Side-chain swaps in a minibinder against probable protein ariadne-2

The target was probable protein ariadne-2 from Cyprinoidei, possibly a single domain of it.

Target sequence: MSNDEKRYDGSETDIKFVKRCCDIDPYDDDPNVLRAELSCGHVTAPQTLTDYCRIQLEQGKPELICPKCKQQWSYIEVRKLAKLTPEEHQNFEENLAKNAARKMVDIKNVSILPSHLLSSHVLKVG

Starting binder: DITFKVRIKNNKVGIEPPDAVIESIEKYGDYFVAKIRKGNDIYVAFIYIDDGELVVRLFLLEKKQ

Co-folded model of the target and the binder:
Amino acid sequence: MSNDEKRYDGSETDIKFVKRCCDIDPYDDDPNVLRAELSCGHVTAPQTLTDYCRIQLEQGKPELICPKCKQQWSYIEVRKLAKLTPEEHQNFEENLAKNAARKMVDIKNVSILPSHLLSSHVLKVG
Amino acid sequence: DITFKVRIKNNKVGIEPPDAVIESIEKYGDYFVAKIRKGNDIYVAFIYIDDGELVVRLFLLEKKQ
């Protein structure tokens, strides 16, 4: 059995640390575990957030939504608060993209891209 | 390996090679997903802004035999 569960140690920047129990998983209740407040106000530990989001992605969800209040978490927030490893980072981005693409209709709406960013990008599969 | 070159200017998007087609682009919170067809293959791009920098990741969704 692996014991490499991710934890906050308090040195992480731009995280609102709290000592409250997790709102996402009732079994994530160890009083000695440092937790963080999400933008929706609910509380999580990093491994719990990772595991919850992984399950959502495996179920084909194209967005990450709080199970308590149904507010969507931004991808950047989840990446930071879940302390995603590079491998987890890649898997999350890939699954979010693929889940979304499978639900998309063939309608091109390029006006929603950040139009103030002039760019030429070389996109490479790999 | 496959390479696309994408240009974005004034709400217009161009893509190279010319046989590649951007089929759809949708916004999902703080990121965008684009579906790109080239021949029988479908690729998907995950697009977001990180500290003012555009980040794009490309994945193969389907490859027909």

All structures and binding outcomes described here were computed, and none was measured in an experiment.

The first mutant combined E26A, K35P, Y48F and F59L, and predicted affinity decreased sharply. Binder Tyr48 had hydrogen-bonded to target Arg79 and Glu93, whereas phenylalanine, lacking the hydroxyl, only lay against Tyr75 and Ile76. Pro35 lost the lysine's bonds to target Ala101 and Asp106, and Leu59 kept only Glu94 from a patch that had included Glu93 and Ala97. Ala26 still touched target Met104. The pose shifted, and the starting design was kept.

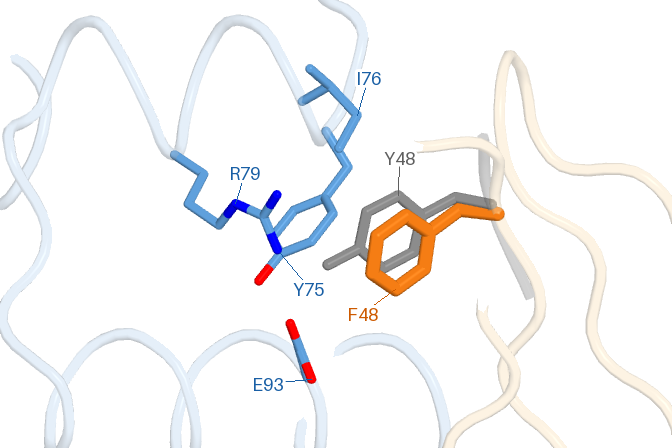
Y48F near target Tyr75, Ile76, Arg79 and Glu93, with the old binder laid onto the new pose, the old side chain gray, the new one orange and target residues blue. Throughout, dashed lines are the polar contacts of just the one model drawn; some don't hold up in repeat predictions, and the text doesn't count them.

With K9R and V13A, the modelled interface was essentially unchanged. Binder Arg9 rested on target Leu118 as the lysine had, while the shorter Ala13 lost its contact with target Val110, which therefore seemed dispensable. Neither swap was retained.

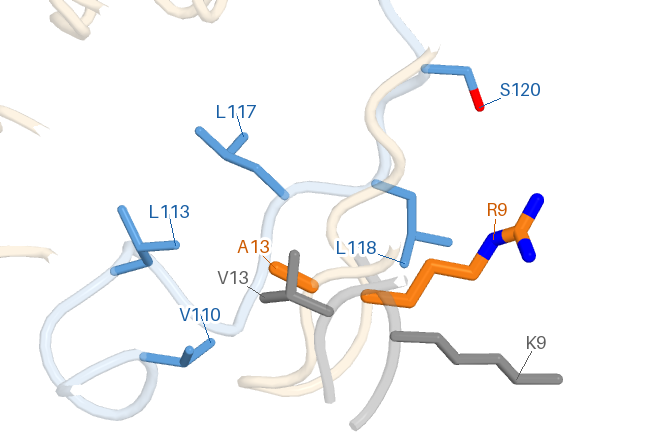
K9R and V13A with target Val110, Leu113, Leu117, Leu118 and Ser120.

Pairing D30H with F59W made the modelled interface deteriorate severely. In its binder loop, Asp30 had hydrogen-bonded to the backbone of target Tyr75 and Ile76, but histidine only touched Ser74. Trp59 covered the same target residues as the phenylalanine, so the lost bonds were the more visible cause, although the larger ring may also have cost something. The starting design remained the best design so far.

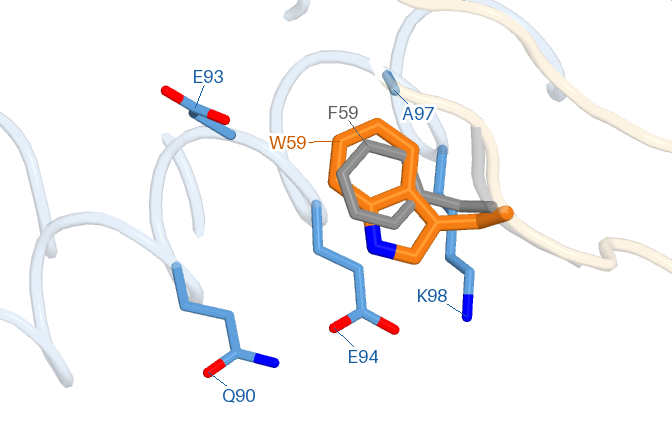
F59W with target Gln90, Glu93, Glu94, Ala97 and Lys98.

E26L and L54I left predicted affinity about level and were not adopted. Binder residue 26 still lay against target Met104, and residue 54 against target His121, suggesting that neither contact needed the original side chain.

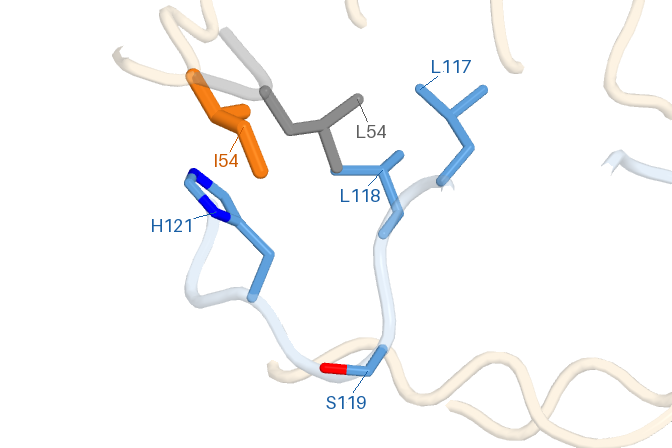
L54I with target Leu117, Leu118, Ser119 and His121.

For V33L with D50N, predicted affinity decreased steeply, and the mutant was discarded. Binder Val33 had sat against Ala97, Ala100 and Met104 of the target, and binder Asp50 had formed a salt bridge with target Arg79. Leucine might have crowded that close fit, and asparagine lacks the charge for the bridge. The mutant could not be placed on the target with confidence, so both explanations were tentative.

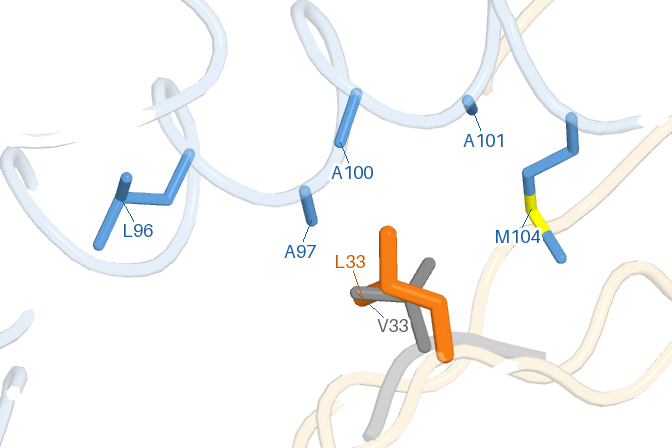
V33L with target Leu96, Ala97, Ala100, Ala101 and Met104.

V13A together with S24G increased predicted affinity, and this mutant became the best design so far. Binder Ser24 had rested on target Asp106, whereas glycine only brushed Met104 and Ile107. Binder Glu23 was no longer close to Asp106, which may have relieved a repulsion between the two acids. Ala13 again had no stable contact. Its earlier neutral showing pointed toward S24G, though that swap was never tested alone.

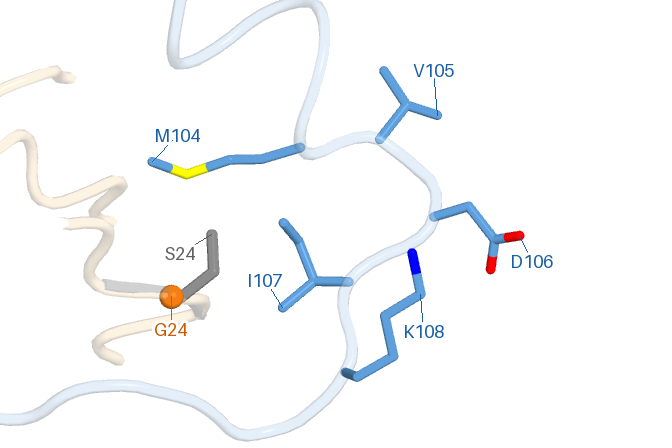
S24G with target Met104, Val105, Asp106, Ile107 and Lys108.

The modelled interface deteriorated greatly with D30E and F32H, which were rejected. Binder Glu30 kept the hydrogen bonds to the backbone of target Tyr75 and Ile76 and added one to Ser74, but neighbouring binder Tyr31 lost its packing against Tyr75. The more polar His32 held target Leu113 and lost Pro114. The longer acid may have displaced its neighbour, or the weaker nonpolar contact at 32 may have been responsible.

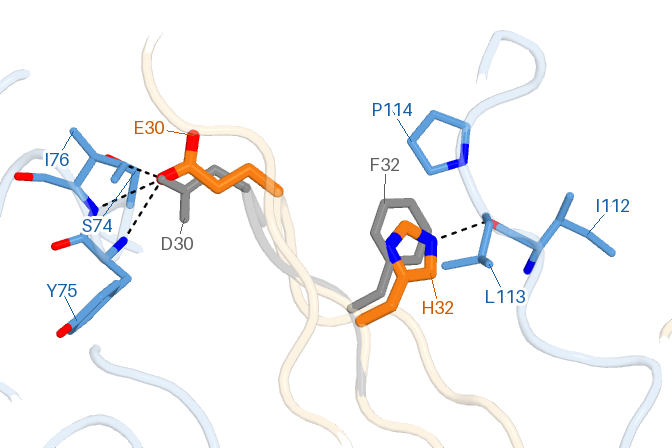
D30E and F32H with target Ser74, Tyr75, Ile76, Ile112, Leu113 and Pro114.

A mutant carrying E23L and G39E improved the modelled interface, and both swaps were carried forward. Binder Glu23 had only grazed target Ile107, but Leu23 formed a backbone-to-backbone hydrogen bond with it. Removing an acid near target Asp106 may have let the chains approach. Binder loop residue 39 had no lasting target contact before or after.

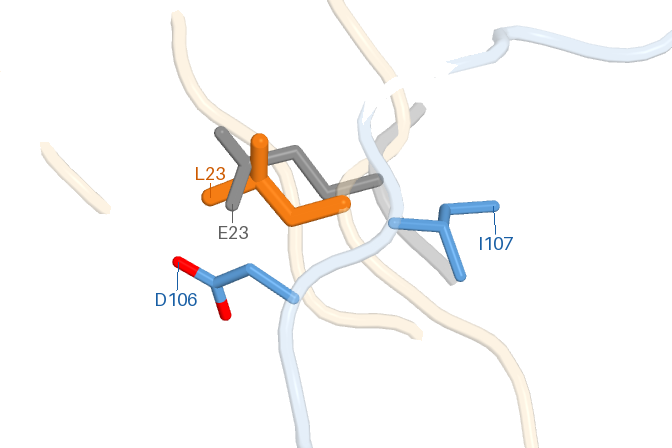
E23L with target Asp106 and Ile107.

Predicted affinity increased with N11G, G14E, P17V and V21E, making this the best design so far. The only new contact was between binder Glu14 and target Leu113, where glycine had offered no side chain. The other swapped positions made no steady contact in either form, so the contacts explained little of the gain.

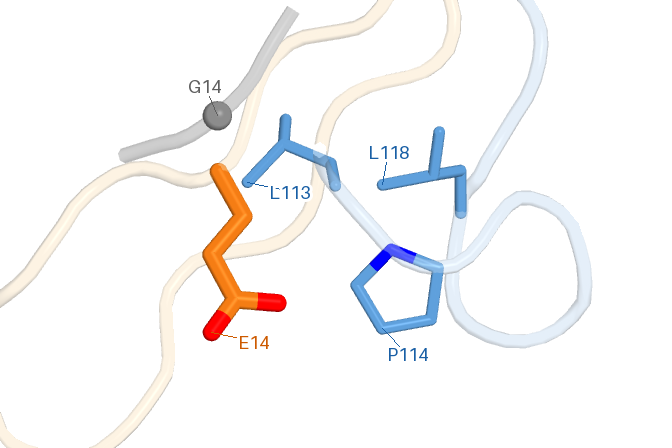
G14E with target Leu113, Pro114 and Leu118.

K5I, I22V, F46I and L61F produced no appreciable change in predicted affinity and were set aside. Binder Ile46 kept target Glu93 and Leu96 but lost the phenylalanine's reach to Tyr75 and Ala97. Phe61 added target Ala101 to the leucine's contacts with Lys98 and Arg102. Val22 settled on target Val110, and residue 5 moved from target Leu118 and Ser120 to Val122 as backbone pairing with the target's C-terminal tail slid along. Gains and losses may have cancelled.

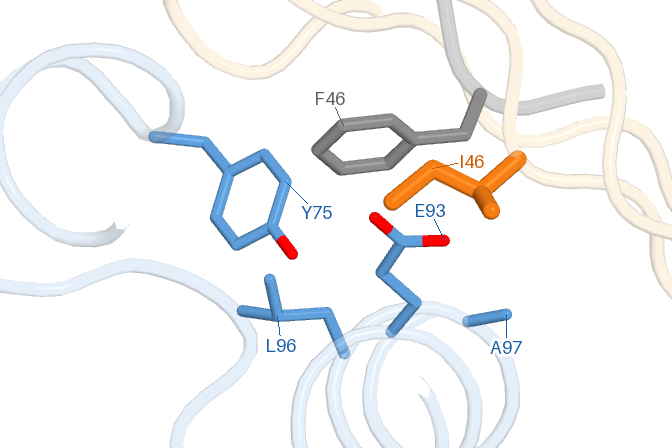
F46I with target Tyr75, Glu93, Leu96 and Ala97.

Introducing L23W and A34S decreased predicted affinity, and neither was kept. The bulky binder Trp23 lay on target Lys108, giving up the leucine's contact with Asp106 and its backbone bond to Ile107. Ser34 lost the alanine's faint contact with target Met104. The pose shifted, and the binder's N-terminus lost backbone bonds to target His121 and Leu123.

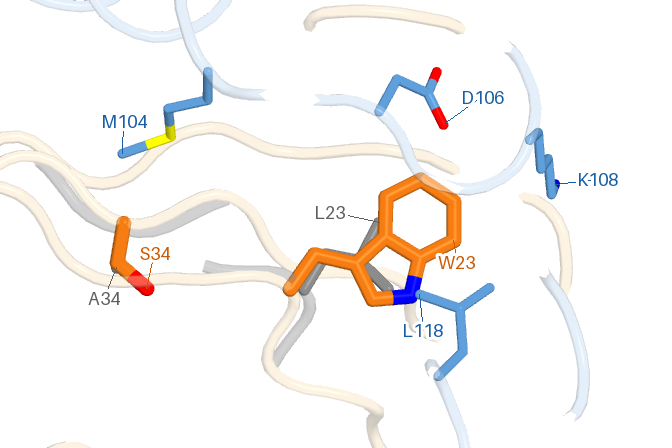
L23W and A34S with target Met104, Asp106, Lys108 and Leu118, the old binder laid onto the new pose.

The modelled interface deteriorated with D1E, K5R, E14Q and L61Q, so the best design so far stood. Binder Glu1 lost target Lys124, Arg5 lost Leu118, and Gln14 traded Leu113 for glancing contacts with Ser115 and Leu118. Gln61 kept target Lys98 but not Arg102, perhaps because a polar amide suited the hydrocarbon stems of these residues less well than leucine did. No single swap could be blamed.

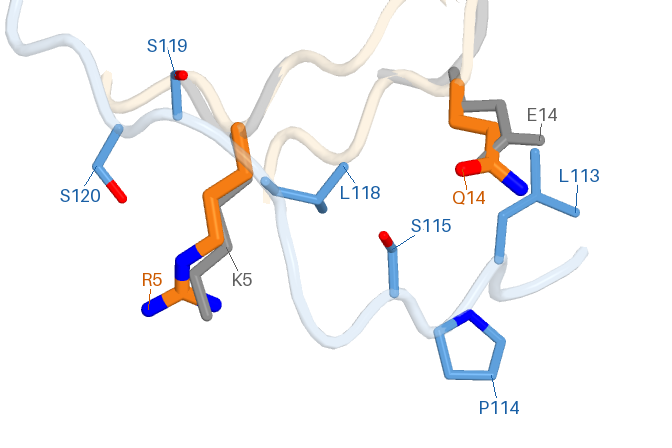
E14Q and K5R with target Leu113, Pro114, Ser115, Leu118, Ser119 and Ser120.

With F4L, E14Y, I22Q and R57L, predicted affinity held roughly steady, and the mutant was not taken further. Binder Leu57 replaced the arginine's salt bridge to target Glu93 with simple packing, while Tyr14 and Gln22 only skimmed target Leu113 and Ile107, respectively. Leu4 lost the backbone bond to target His121, and other bonds to the tail disappeared as the pose shifted. Neither that pairing nor the salt bridge appeared essential.

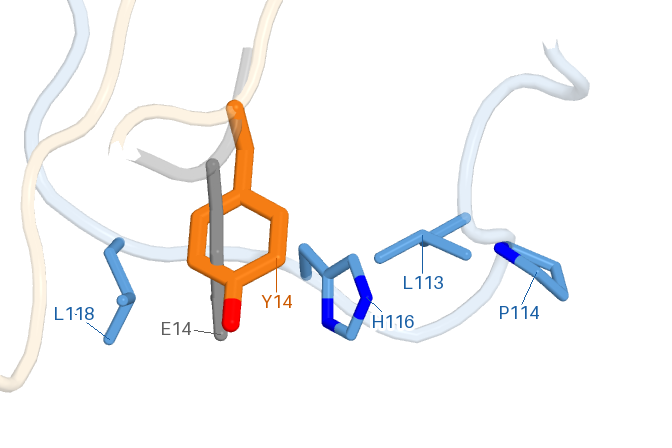
E14Y with target Leu113, Pro114, His116 and Leu118.

K5M, V6K, V44W and I49Y brought a large decrease in predicted affinity and were dropped. Binder Val44 had fitted against target Ala97, Lys98 and Ala101. Tryptophan lay instead on Ala101, Met104 and Val105, and the pose moved, suggesting too little room for it against the helix. Binder residues 5 and 6 also lost hold of the target's tail, while residue 49 still only grazed target Ile76.

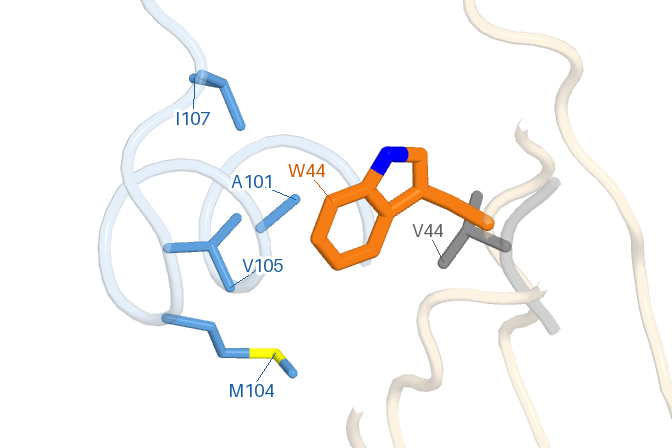
V44W with target Ala101, Met104, Val105 and Ile107, the old binder laid onto the new pose.

The combination of F4M, V44A and L61F improved the modelled interface and became the best design so far. Binder Ala44 touched only target Ala97, while Phe61 spread over Lys98, Ala101 and Arg102. Met4 lost the contacts with target His121 and Leu123, and the pose shifted. L61F had earlier appeared in a neutral mutant, so its ring may have helped only once a smaller residue 44 left room by Lys98 and Ala101.

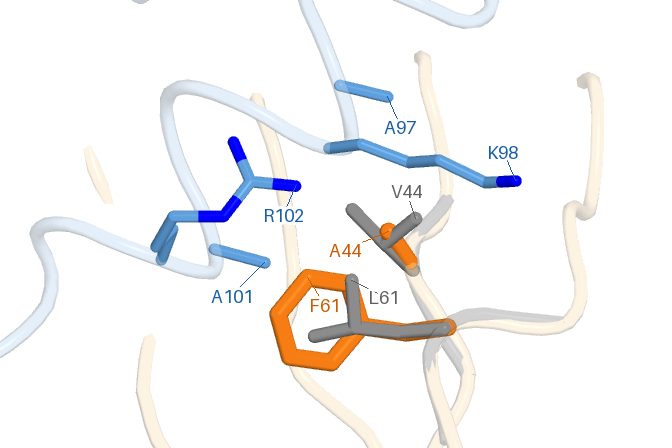
L61F and V44A with target Ala97, Lys98, Ala101 and Arg102, the old binder laid onto the new pose.

Predicted affinity decreased markedly with A44I and Y48E, which were not retained. Binder Glu48 formed a salt bridge with target Arg79, but it sat near the like-charged Glu93 and lost the tyrosine's packing on Tyr75 and Ile76. Ile44 reached target Lys98 and Ala101 again, while binder Lys35 lost its packing on Ala101. Charge repulsion, the missing ring and crowding at 44 could each have contributed.

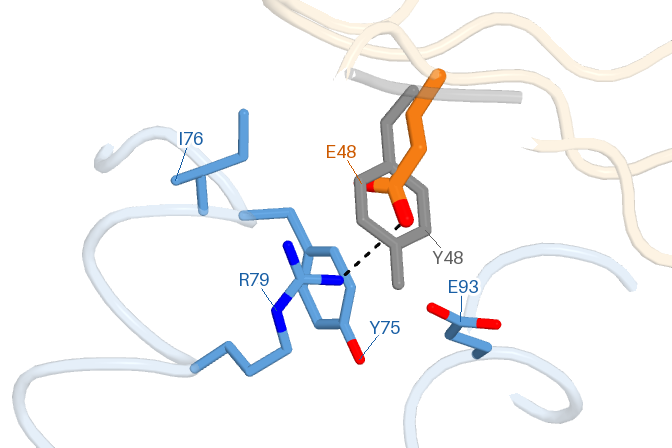
Y48E with target Tyr75, Ile76, Arg79 and Glu93.

L23R and E26H left the modelled interface much as it was and were not carried forward. In the best design so far, binder Leu23 now only brushed target Lys108. Arginine gained a salt bridge to Asp106 and a backbone bond to Ile107, while His26 loosened the contact with target Met104. The added bonds gave no net benefit, possibly because exposed polar groups are already well satisfied by water.

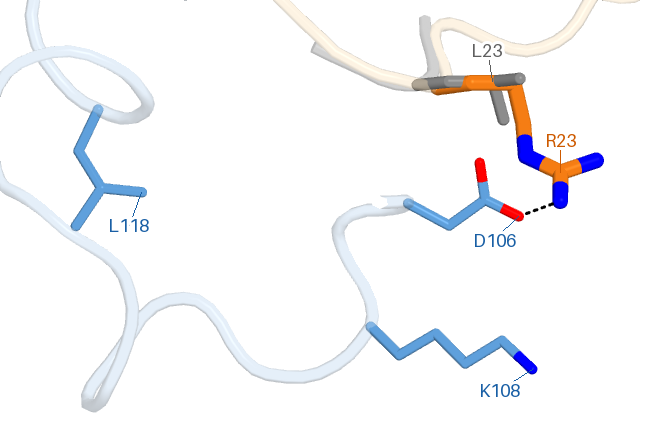
L23R with target Asp106, Lys108 and Leu118.

With E26K, F46Q and K64E, the modelled interface deteriorated substantially, and the mutant was rejected. Binder Phe46 had covered target Tyr75, Glu93, Leu96 and Ala97, but glutamine kept only Glu93, and the pose shifted. Lys26 only grazed target Met104, and residue 64 had no stable contact either way. Because isoleucine had been tolerated at 46, the loss of nonpolar character there was a plausible cause.

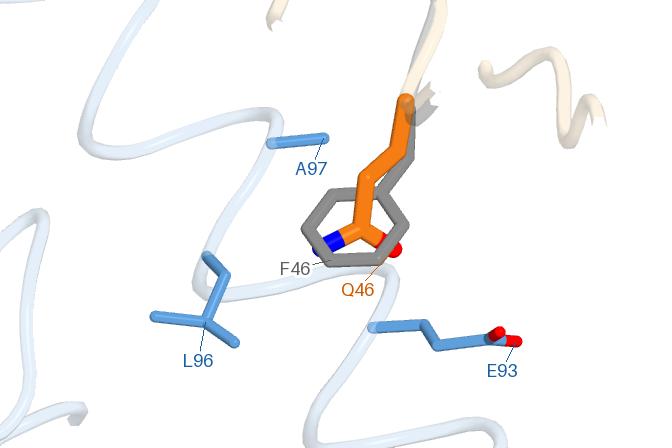
F46Q with target Glu93, Leu96 and Ala97, the old binder laid onto the new pose.

The best design overall carried F4M, N11G, V13A, G14E, P17V, V21E, E23L, S24G, G39E, V44A and L61F. Its interface was modelled with confidence, and its predicted affinity was far higher than at the start.

Final binder: DITMKVRIKNGKAEIEVPDAEILGIEKYGDYFVAKIRKENDIYAAFIYIDDGELVVRLFLFEKKQ

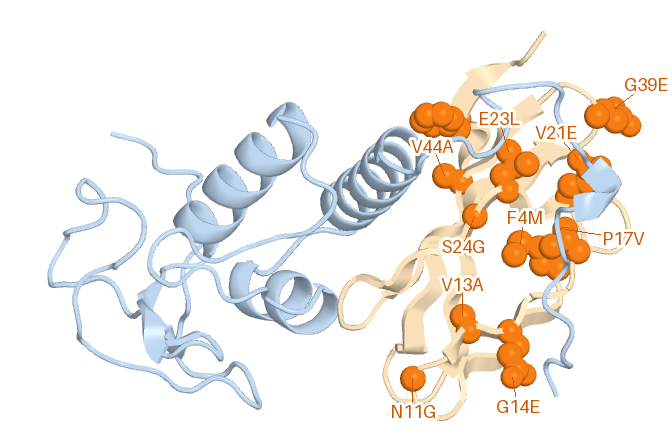
The whole final complex, with the target pale blue, the binder pale orange and side chains that differ from the start as orange spheres.

The predictions favored a binder sheet lying across the target helices that bear Tyr75 to Arg79 and Glu93 to Arg102, although every swap was tested in company, so each preference is an inference. The core called for a sizeable nonpolar residue at binder position 46, against target Tyr75 and Leu96, and for tyrosine at 48, whose ring and hydroxyl served Tyr75, Ile76, Arg79 and Glu93 together. Binder Asp30 bonded to the target backbone, Asp50 paired with Arg79, and Tyr28 and Tyr31 engaged the target loop around Pro62. Facing target Ala97 and Ala101, the models favored compact side chains, valine at 33 and alanine at 44, flanked by phenylalanines at 59 and 61 and by Lys35.

Near target Asp106, the predictions favored glycine at binder position 24 and leucine or arginine at 23. Contacts with the target's tail were changeable, ending with binder Ile15 and Glu16 paired to the backbone around His121. The changes to avoid were those seen in mutants with decreased predicted affinity: added bulk at 33 or 44, tryptophan at 23, a polar residue at 46 or 61, and replacement of Asp30, Lys35, Tyr48, Asp50 or Phe59.